# Antibody substitutions against an SseB N-terminal domain-containing protein

The target is an SseB protein N-terminal domain-containing protein from Pseudomonadota.

Target sequence: MDEDQAKIIHALFSQPENIYSLLWWGDPEDNKINARSFIINGHDSIPIFAHESEAKSQIAGSGFEKDLVSVKPALLAAILQGMDYAILNPGGSRPIQFKTCAVAQYAENN

Starting antibody Fv, with heavy (HC) and light (LC) chains each numbered sequentially: VH: QVQLVQSGAEVKKPGASVKVSCKASGYSFLEHDIHWVRQAPGQGLEWMGWIFILFGMTNFAQIFQGRVTLTRDTSISTAYMDLNRLKSDDTAVYYCARLGGSKSSSSSGGMDVWGAGTTVTVSS VL: DIQMTQSPSSLSASVGDRVTITCQASQDIDKDLNWYQQQPGKAPKLLIYDATSLHTGVPSRFSGSGSGTDFTFTISSLQPEDIGTYYCQQMETPPTFGGGTKLEIK

A model of the two together, with the target as the first chain:
Amino acid sequence: MDEDQAKIIHALFSQPENIYSLLWWGDPEDNKINARSFIINGHDSIPIFAHESEAKSQIAGSGFEKDLVSVKPALLAAILQGMDYAILNPGGSRPIQFKTCAVAQYAENN
Amino acid sequence: QVQLVQSGAEVKKPGASVKVSCKASGYSFLEHDIHWVRQAPGQGLEWMGWIFILFGMTNFAQIFQGRVTLTRDTSISTAYMDLNRLKSDDTAVYYCARLGGSKSSSSSGGMDVWGAGTTVTVSS
Amino acid sequence: DIQMTQSPSSLSASVGDRVTITCQASQDIDKDLNWYQQQPGKAPKLLIYDATSLHTGVPSRFSGSGSGTDFTFTISSLQPEDIGTYYCQQMETPPTFGGGTKLEIK
Repeated sequence: MDEDQAKIIHALFSQPENIYSLLWWGDPEDNKINARSFIINGHDSIPIFAHESEAKSQIAGSGFEKDLVSVKPALLAAILQGMDYAILNPGGSRPIQFKTCAVAQYAENN
Repeated sequence: QVQLVQSGAEVKKPGASVKVSCKASGYSFLEHDIHWVRQAPGQGLEWMGWIFILFGMTNFAQIFQGRVTLTRDTSISTAYMDLNRLKSDDTAVYYCARLGGSKSSSSSGGMDVWGAGTTVTVSS
Repeated sequence: DIQMTQSPSSLSASVGDRVTITCQASQDIDKDLNWYQQQPGKAPKLLIYDATSLHTGVPSRFSGSGSGTDFTFTISSLQPEDIGTYYCQQMETPPTFGGGTKLEIK
């Protein structure tokens, strides 16, 4: 895990009361969280948004508006363990795609 | 059934700009990359950049940075490639291609659907 | 950027021949390599992805092998419709193509 990814992972998970937005799928009555992912530049990636307003802006008119969900870092970390990649703030000025294995490595070291 | 339909041939003078369109049908347009690849006469394939449609997220080959812009209009399922400050060596066939892949596999996939190409001729 | 060195640049073979084309990557790309066919006057067509996986609808006479830096594409029994130029392509960031192999039928 490179130094920039480590700083990003730390920023995502160091504040347990932060709220992140992502897209989900499946039956709303299902107890499982099923994050939507997309193949972006060849990698199946979960989009994560630091701010709900930016998420809404990015998905406006797409049909995904109803799939938006808010999660705290602990639940986000659990969701990411099932996937290979995540991308922070897609469509923003500085989107960051990273391997989800870095999240597990962060948890081991902290 | 899955297809990409590109706009027609263009003839341009040096210094001009060109906009090539790529209309998608038969698949979930929002959920795929569109790649742009060009081929100069008698030459090989040259990758230019990609756009992930849902988020408008882009990446470009270094030699095209600052000259190429990739956009889309999701209401009409169309991707666009703009190339400005055209030079004679920009004469080529320009292709759009969808990046395939399966969420049930770890494979990145390949460019599995291609447009027929748009010939751009840059001459004085 | 990862450079792809493809050989040979051209070859001529008879119907029924076994044809082999190679690609070398300038660094380890695991299996993230695709093969395309471009017939004269047409757009490229995906044949093989992930080094060894045959794309849907592609005849079984086409195959790919290799991992890391050395990759091979094979046509087990050349057919008249296999004329064209073949390209390898790596899918690391940024994607790059090999220089192509022009295949002519005698």

All structures and binding outcomes here are computed, not measured.

## Round 1: HC Leu54→Ile

Relative to the starting design, our first incumbent, HC Leu54→Ile greatly weakens the predicted association. This CDR-H2 leucine rests against target Phe38 and Phe64, whereas the variant cannot be placed confidently. Isoleucine is similarly hydrophobic but branches nearer the backbone, so shape probably matters here.

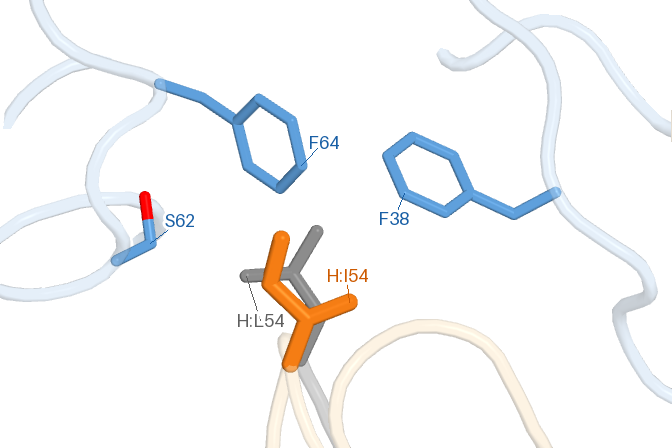
HC Leu54→Ile, with the old side chain gray, the new one orange, and target Phe38, Ser62 and Phe64 blue. Here and below, any dashes link polar atoms that lie close in one sampled model; the description keeps to bonds found in a majority of the models.

## Round 2: HC Gly101→Tyr

If HC Gly101→Tyr is introduced, binding is predicted to weaken sharply. The glycine, in CDR-H3, only grazes target Ile39, and tyrosine yields no reliable complex. There may be too little room for a ring.

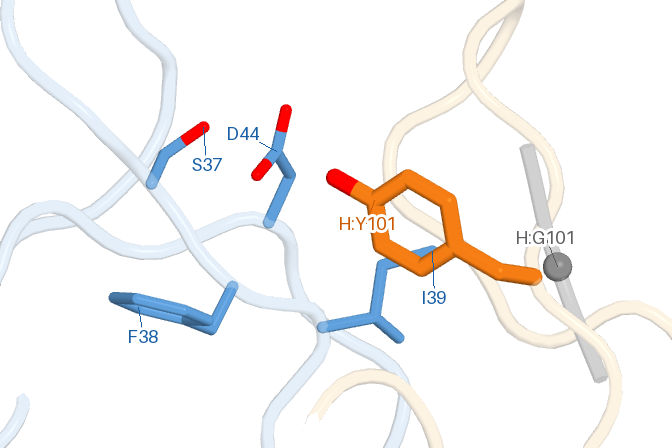
HC Gly101→Tyr, overlaid on the earlier pose, with target Ser37, Phe38, Ile39 and Asp44.

## Round 3: HC Asp33→Arg

Next is HC Asp33→Arg, which gives a far looser predicted binder than the incumbent. In CDR-H1, aspartate contacts target Ile40 and hydrogen-bonds to the backbone of target Asn41. Arginine leaves the binding geometry uncertain, plausibly because it replaces a hydrogen-bond acceptor with a long, positively charged donor.

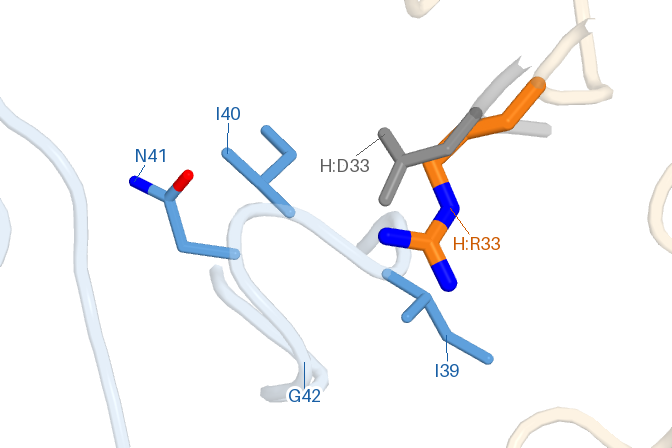
HC Asp33→Arg beside target Ile39, Ile40, Asn41 and Gly42.

## Round 4: HC Phe55→Tyr

Consider HC Phe55→Tyr, which greatly worsens modelled binding. This CDR-H2 phenylalanine nestles among target Phe38, Ile40, Pro47, Phe49 and Pro90. The variant has no dependable placement, and the likely difficulty is burying a polar hydroxyl in that hydrophobic pocket.

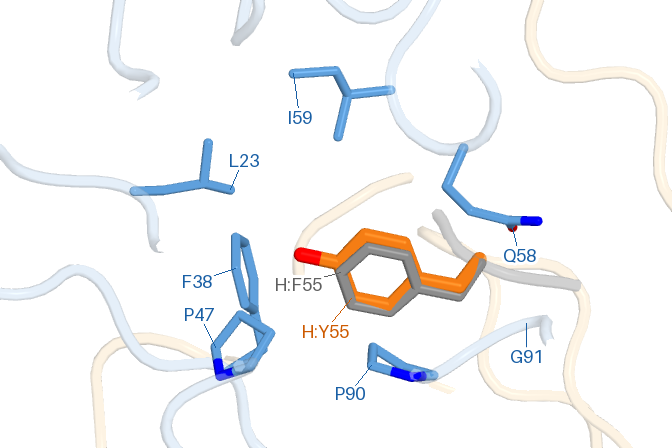
HC Phe55→Tyr, overlaid on the earlier pose, with target residues including Leu23, Phe38, Pro47 and Pro90.

## Round 5: HC Asp33→Tyr

Compared with the incumbent, HC Asp33→Tyr severely weakens the computed association. No convincing bound arrangement emerges. A bulky phenol presumably cannot reproduce the carboxylate's hydrogen bond to the target's Asn41 backbone.

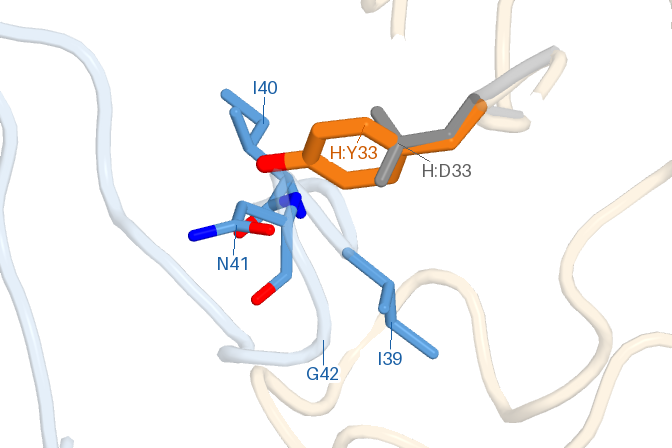
HC Asp33→Tyr, overlaid on the earlier pose, with target Ile39, Ile40, Asn41 and Gly42.

## Round 6: HC Phe55→Gly

If HC Phe55→Gly is made, binding is expected to fall steeply. The ring that sat between target Ile40, Pro47 and their neighbors is gone, and the antibody's position becomes uncertain. Glycine probably leaves the pocket empty and may also loosen the loop.

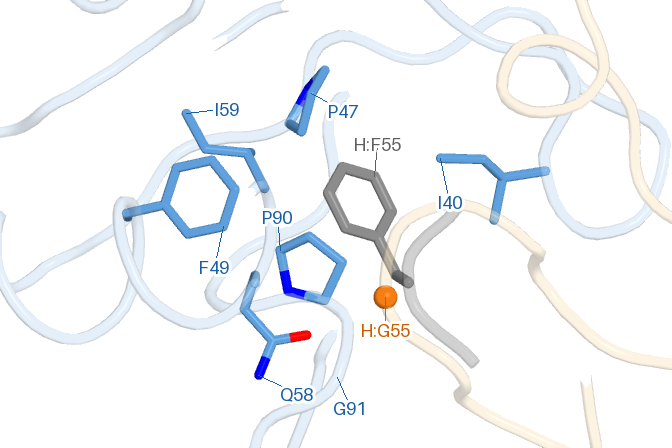
HC Phe55→Gly with target residues including Ile40, Pro47, Phe49 and Pro90.

## Round 7: HC Phe52→Trp

With HC Phe52→Trp, the result is a much looser predicted binder. The CDR-H2 phenylalanine lies along target strand residues Phe38, Ile39 and Ile40. Tryptophan gives no trustworthy pose, suggesting that its larger ring system does not fit against this strand.

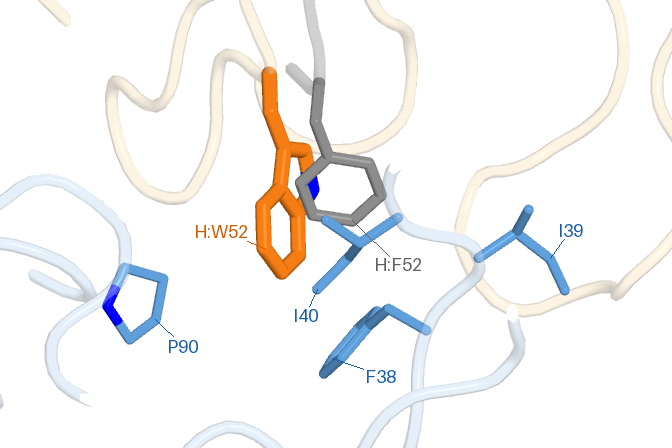
HC Phe52→Trp beside target Phe38, Ile39, Ile40 and Pro90.

## Round 8: HC Gly101→His

Take HC Gly101→His, which makes computed binding far worse. Glycine's light touch on target Ile39 gives way to an unresolved binding mode. Two different rings now behave alike here, pointing to crowding or a disturbed loop.

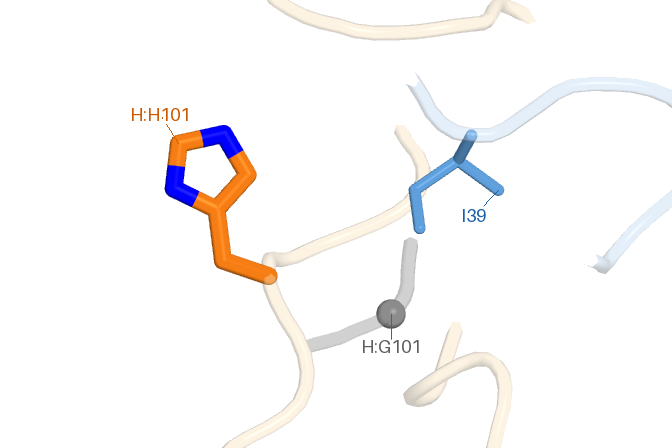
HC Gly101→His near target Ile39.

## Round 9: HC Met57→Thr

Relative to the incumbent, HC Met57→Thr strengthens the predicted association and is carried forward. In CDR-H2, methionine touches target Ile87, Pro90 and Pro95. Threonine gives up Ile87, keeps both prolines and hydrogen-bonds to the Pro90 backbone.

Elsewhere, LC Met91 gains contact with target Asn41, and its backbone hydrogen-bonds to target His43, while HC Lys103 loses its packing against target Asp44. Methionine may simply suit this site poorly, since the contacts do not single out a cause.

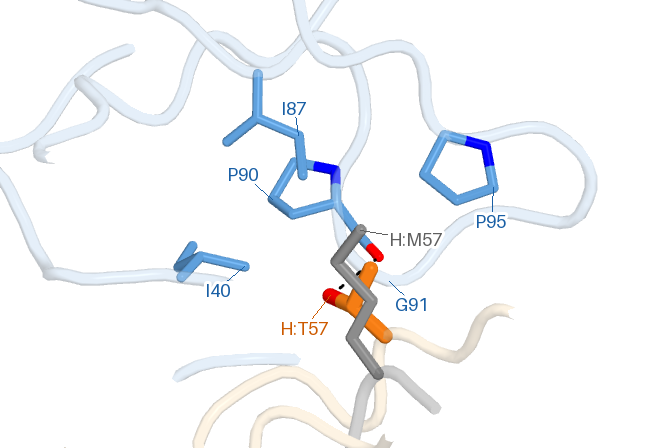
HC Met57→Thr with target Ile40, Ile87, Pro90, Gly91 and Pro95.

## Round 10: HC Asp33→Glu

If HC Asp33→Glu is added, predicted binding improves, making this the new incumbent. Glutamate keeps the hydrogen bond to the target's Asn41 backbone but no longer touches Ile40. HC Trp50 loses its hydrogen bond to target Asn41, HC Leu99 its contact with that residue, and HC Thr57 its contact with target Pro95.

These losses do not explain a gain. Perhaps the extra methylene lets the carboxylate reach the backbone with less strain.

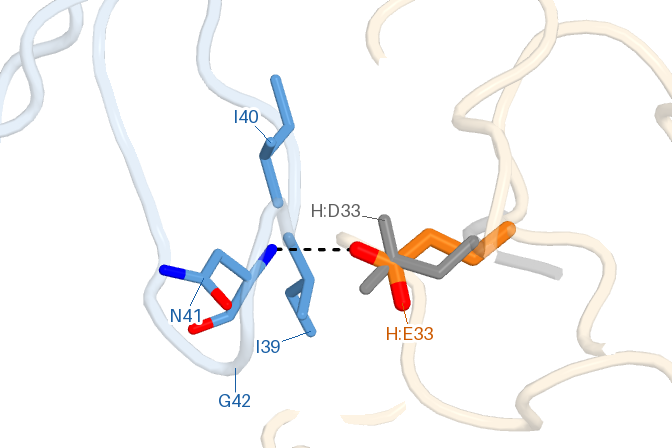
HC Asp33→Glu beside target Ile39, Ile40, Asn41 and Gly42.

## Round 11: HC Leu30→Ile

The substitution here is HC Leu30→Ile, and the result, a tighter predicted binder, becomes the incumbent. At this CDR-H1 position, leucine meets only target Ser62, while isoleucine also reaches Phe64. Its different branching probably brings more hydrocarbon against that ring. The same exchange is costly at HC position 54, so what counts as conservative depends on the surroundings.

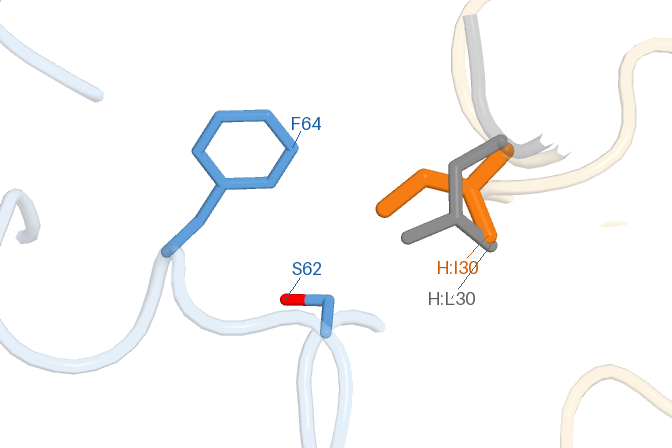
HC Leu30→Ile beside target Ser62 and Phe64.

## Round 12: LC Met91→Phe

Consider LC Met91→Phe, which leaves modelled binding about the same and is not kept. By now this CDR-L3 methionine has no persistent target contact, and phenylalanine merely brushes target Gly42. HC Thr57 regains target Pro95, while HC Lys103 loses the hydrogen bond to target Ser37 and salt bridge to target Asp44 that it makes in the incumbent.

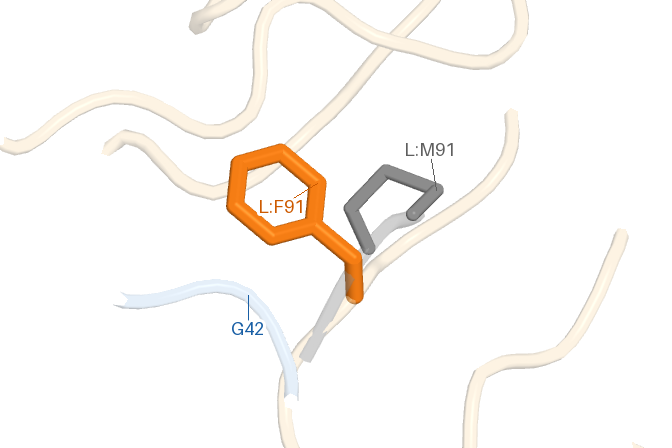
LC Met91→Phe near target Gly42.

## Round 13: HC Ser104→Asp

Against the incumbent, HC Ser104→Asp scarcely alters the predicted association, so serine stays. Neither side chain engages the target consistently from this CDR-H3 position, which probably explains why the added charge matters little.

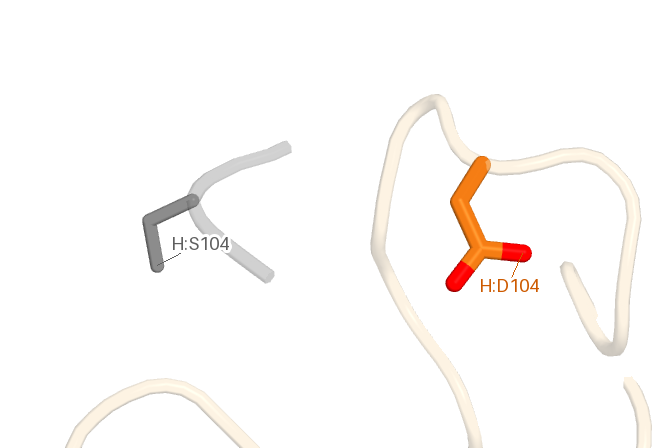
HC Ser104→Asp, with the old binder overlaid on the new pose and no target residue near enough to draw.

## Round 14: HC Thr57→Glu

If HC Thr57→Glu is introduced, binding is expected to stay about level, and threonine is retained. Glutamate hydrogen-bonds to the target backbone at Gly91 instead of Pro90 and leans on Pro95. HC Lys103 again loses its links to target Ser37 and Asp44. The target's proline-bearing loop seems to accept more than one kind of partner.

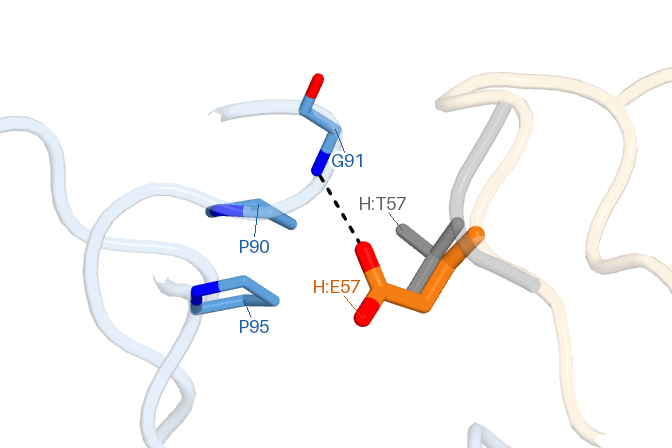
HC Thr57→Glu beside target Pro90, Gly91 and Pro95.

## Round 15: HC Gly101→Ser

With HC Gly101→Ser, the binder is predicted to be about as tight as the incumbent, which stands. Serine, like glycine, just skims target Ile39. HC Thr57 gains packing against target Pro90, and HC Lys103 gives up its bonds to target Ser37 and Asp44. Tolerance of serine suggests that bulk is the trouble with tyrosine and histidine.

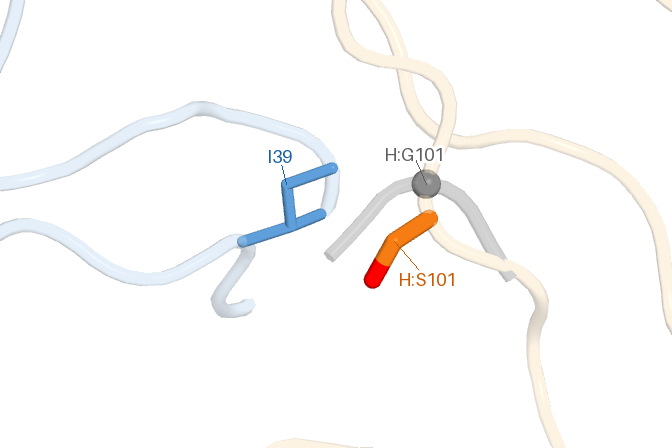
HC Gly101→Ser near target Ile39.

## Round 16: HC Thr57→Ile

Take HC Thr57→Ile, which leaves computed binding essentially unchanged and is not adopted. Isoleucine trades the backbone hydrogen bond for nonpolar contact with target Ile40 and Pro90, while HC Trp50 loses touch with Ile40. Threonine's hydrogen bond therefore appears replaceable.

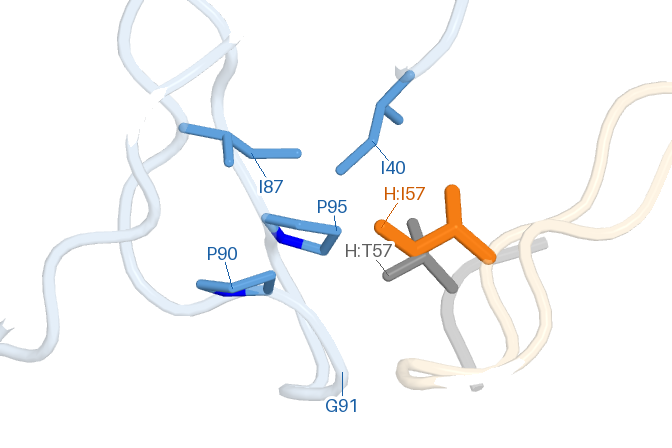
HC Thr57→Ile with target Ile40, Ile87, Pro90, Gly91 and Pro95.

## Round 17: HC Glu33→Asp

Relative to the incumbent, HC Glu33→Asp greatly weakens the predicted association, so glutamate stays. Aspartate keeps the bond to the target's Asn41 backbone and recovers contact with Ile40. HC Trp50 again hydrogen-bonds to target Asn41, and HC Thr57 settles against target Pro90 and Pro95.

However, HC Ile30 and HC Glu31 both lose target Phe64. The acid's length may set how CDR-H1 sits against that ring, which could matter more than the recovered contacts.

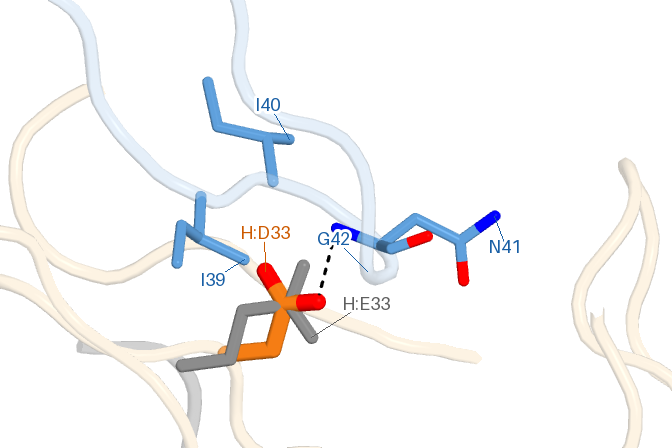
HC Glu33→Asp beside target Ile39, Ile40, Asn41 and Gly42.

## The resulting design: HC Leu30→Ile + Asp33→Glu + Met57→Thr

The best design is the incumbent from round 11. It is predicted to bind far better than the start, with moderate confidence in its modelled interface.

Final sequence: VH: QVQLVQSGAEVKKPGASVKVSCKASGYSFIEHEIHWVRQAPGQGLEWMGWIFILFGTTNFAQIFQGRVTLTRDTSISTAYMDLNRLKSDDTAVYYCARLGGSKSSSSSGGMDVWGAGTTVTVSS VL: DIQMTQSPSSLSASVGDRVTITCQASQDIDKDLNWYQQQPGKAPKLLIYDATSLHTGVPSRFSGSGSGTDFTFTISSLQPEDIGTYYCQQMETPPTFGGGTKLEIK

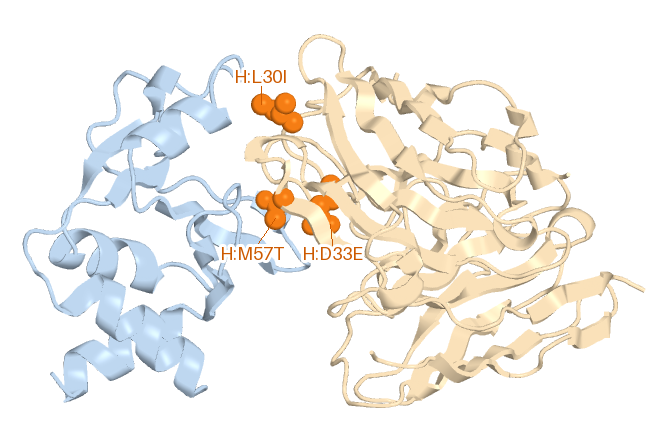
The whole final complex, with the target pale blue, the binder pale orange, and HC Ile30, Glu33 and Thr57 as orange spheres.

## What this target wants

The predictions favor a closely fitted hydrophobic core from CDR-H2: HC Phe52 along target Phe38 and Ile40, HC Leu54 against target Phe38 and Phe64, and HC Phe55 in the pocket that includes target Pro47, Phe49 and Pro90. In CDR-H1, they favor isoleucine at HC position 30, reaching target Phe64, and glutamate at HC position 33, bonding to the target's Asn41 backbone. HC Glu31, HC Trp50 and LC Thr93 also line the interface, but their preferences are untested.

The edges look more permissive. At HC position 57, threonine improves predicted binding over methionine, and glutamate or isoleucine does about as well as threonine. The substitutions tried at HC position 104 and LC position 91 change little, and the polar contacts of HC Lys103 can lapse without clear cost.

The predictions argue against rings at HC position 101, tryptophan at 52, isoleucine at 54, and tyrosine or glycine at 55. At HC position 33, they disfavor arginine, tyrosine and even the shorter aspartate.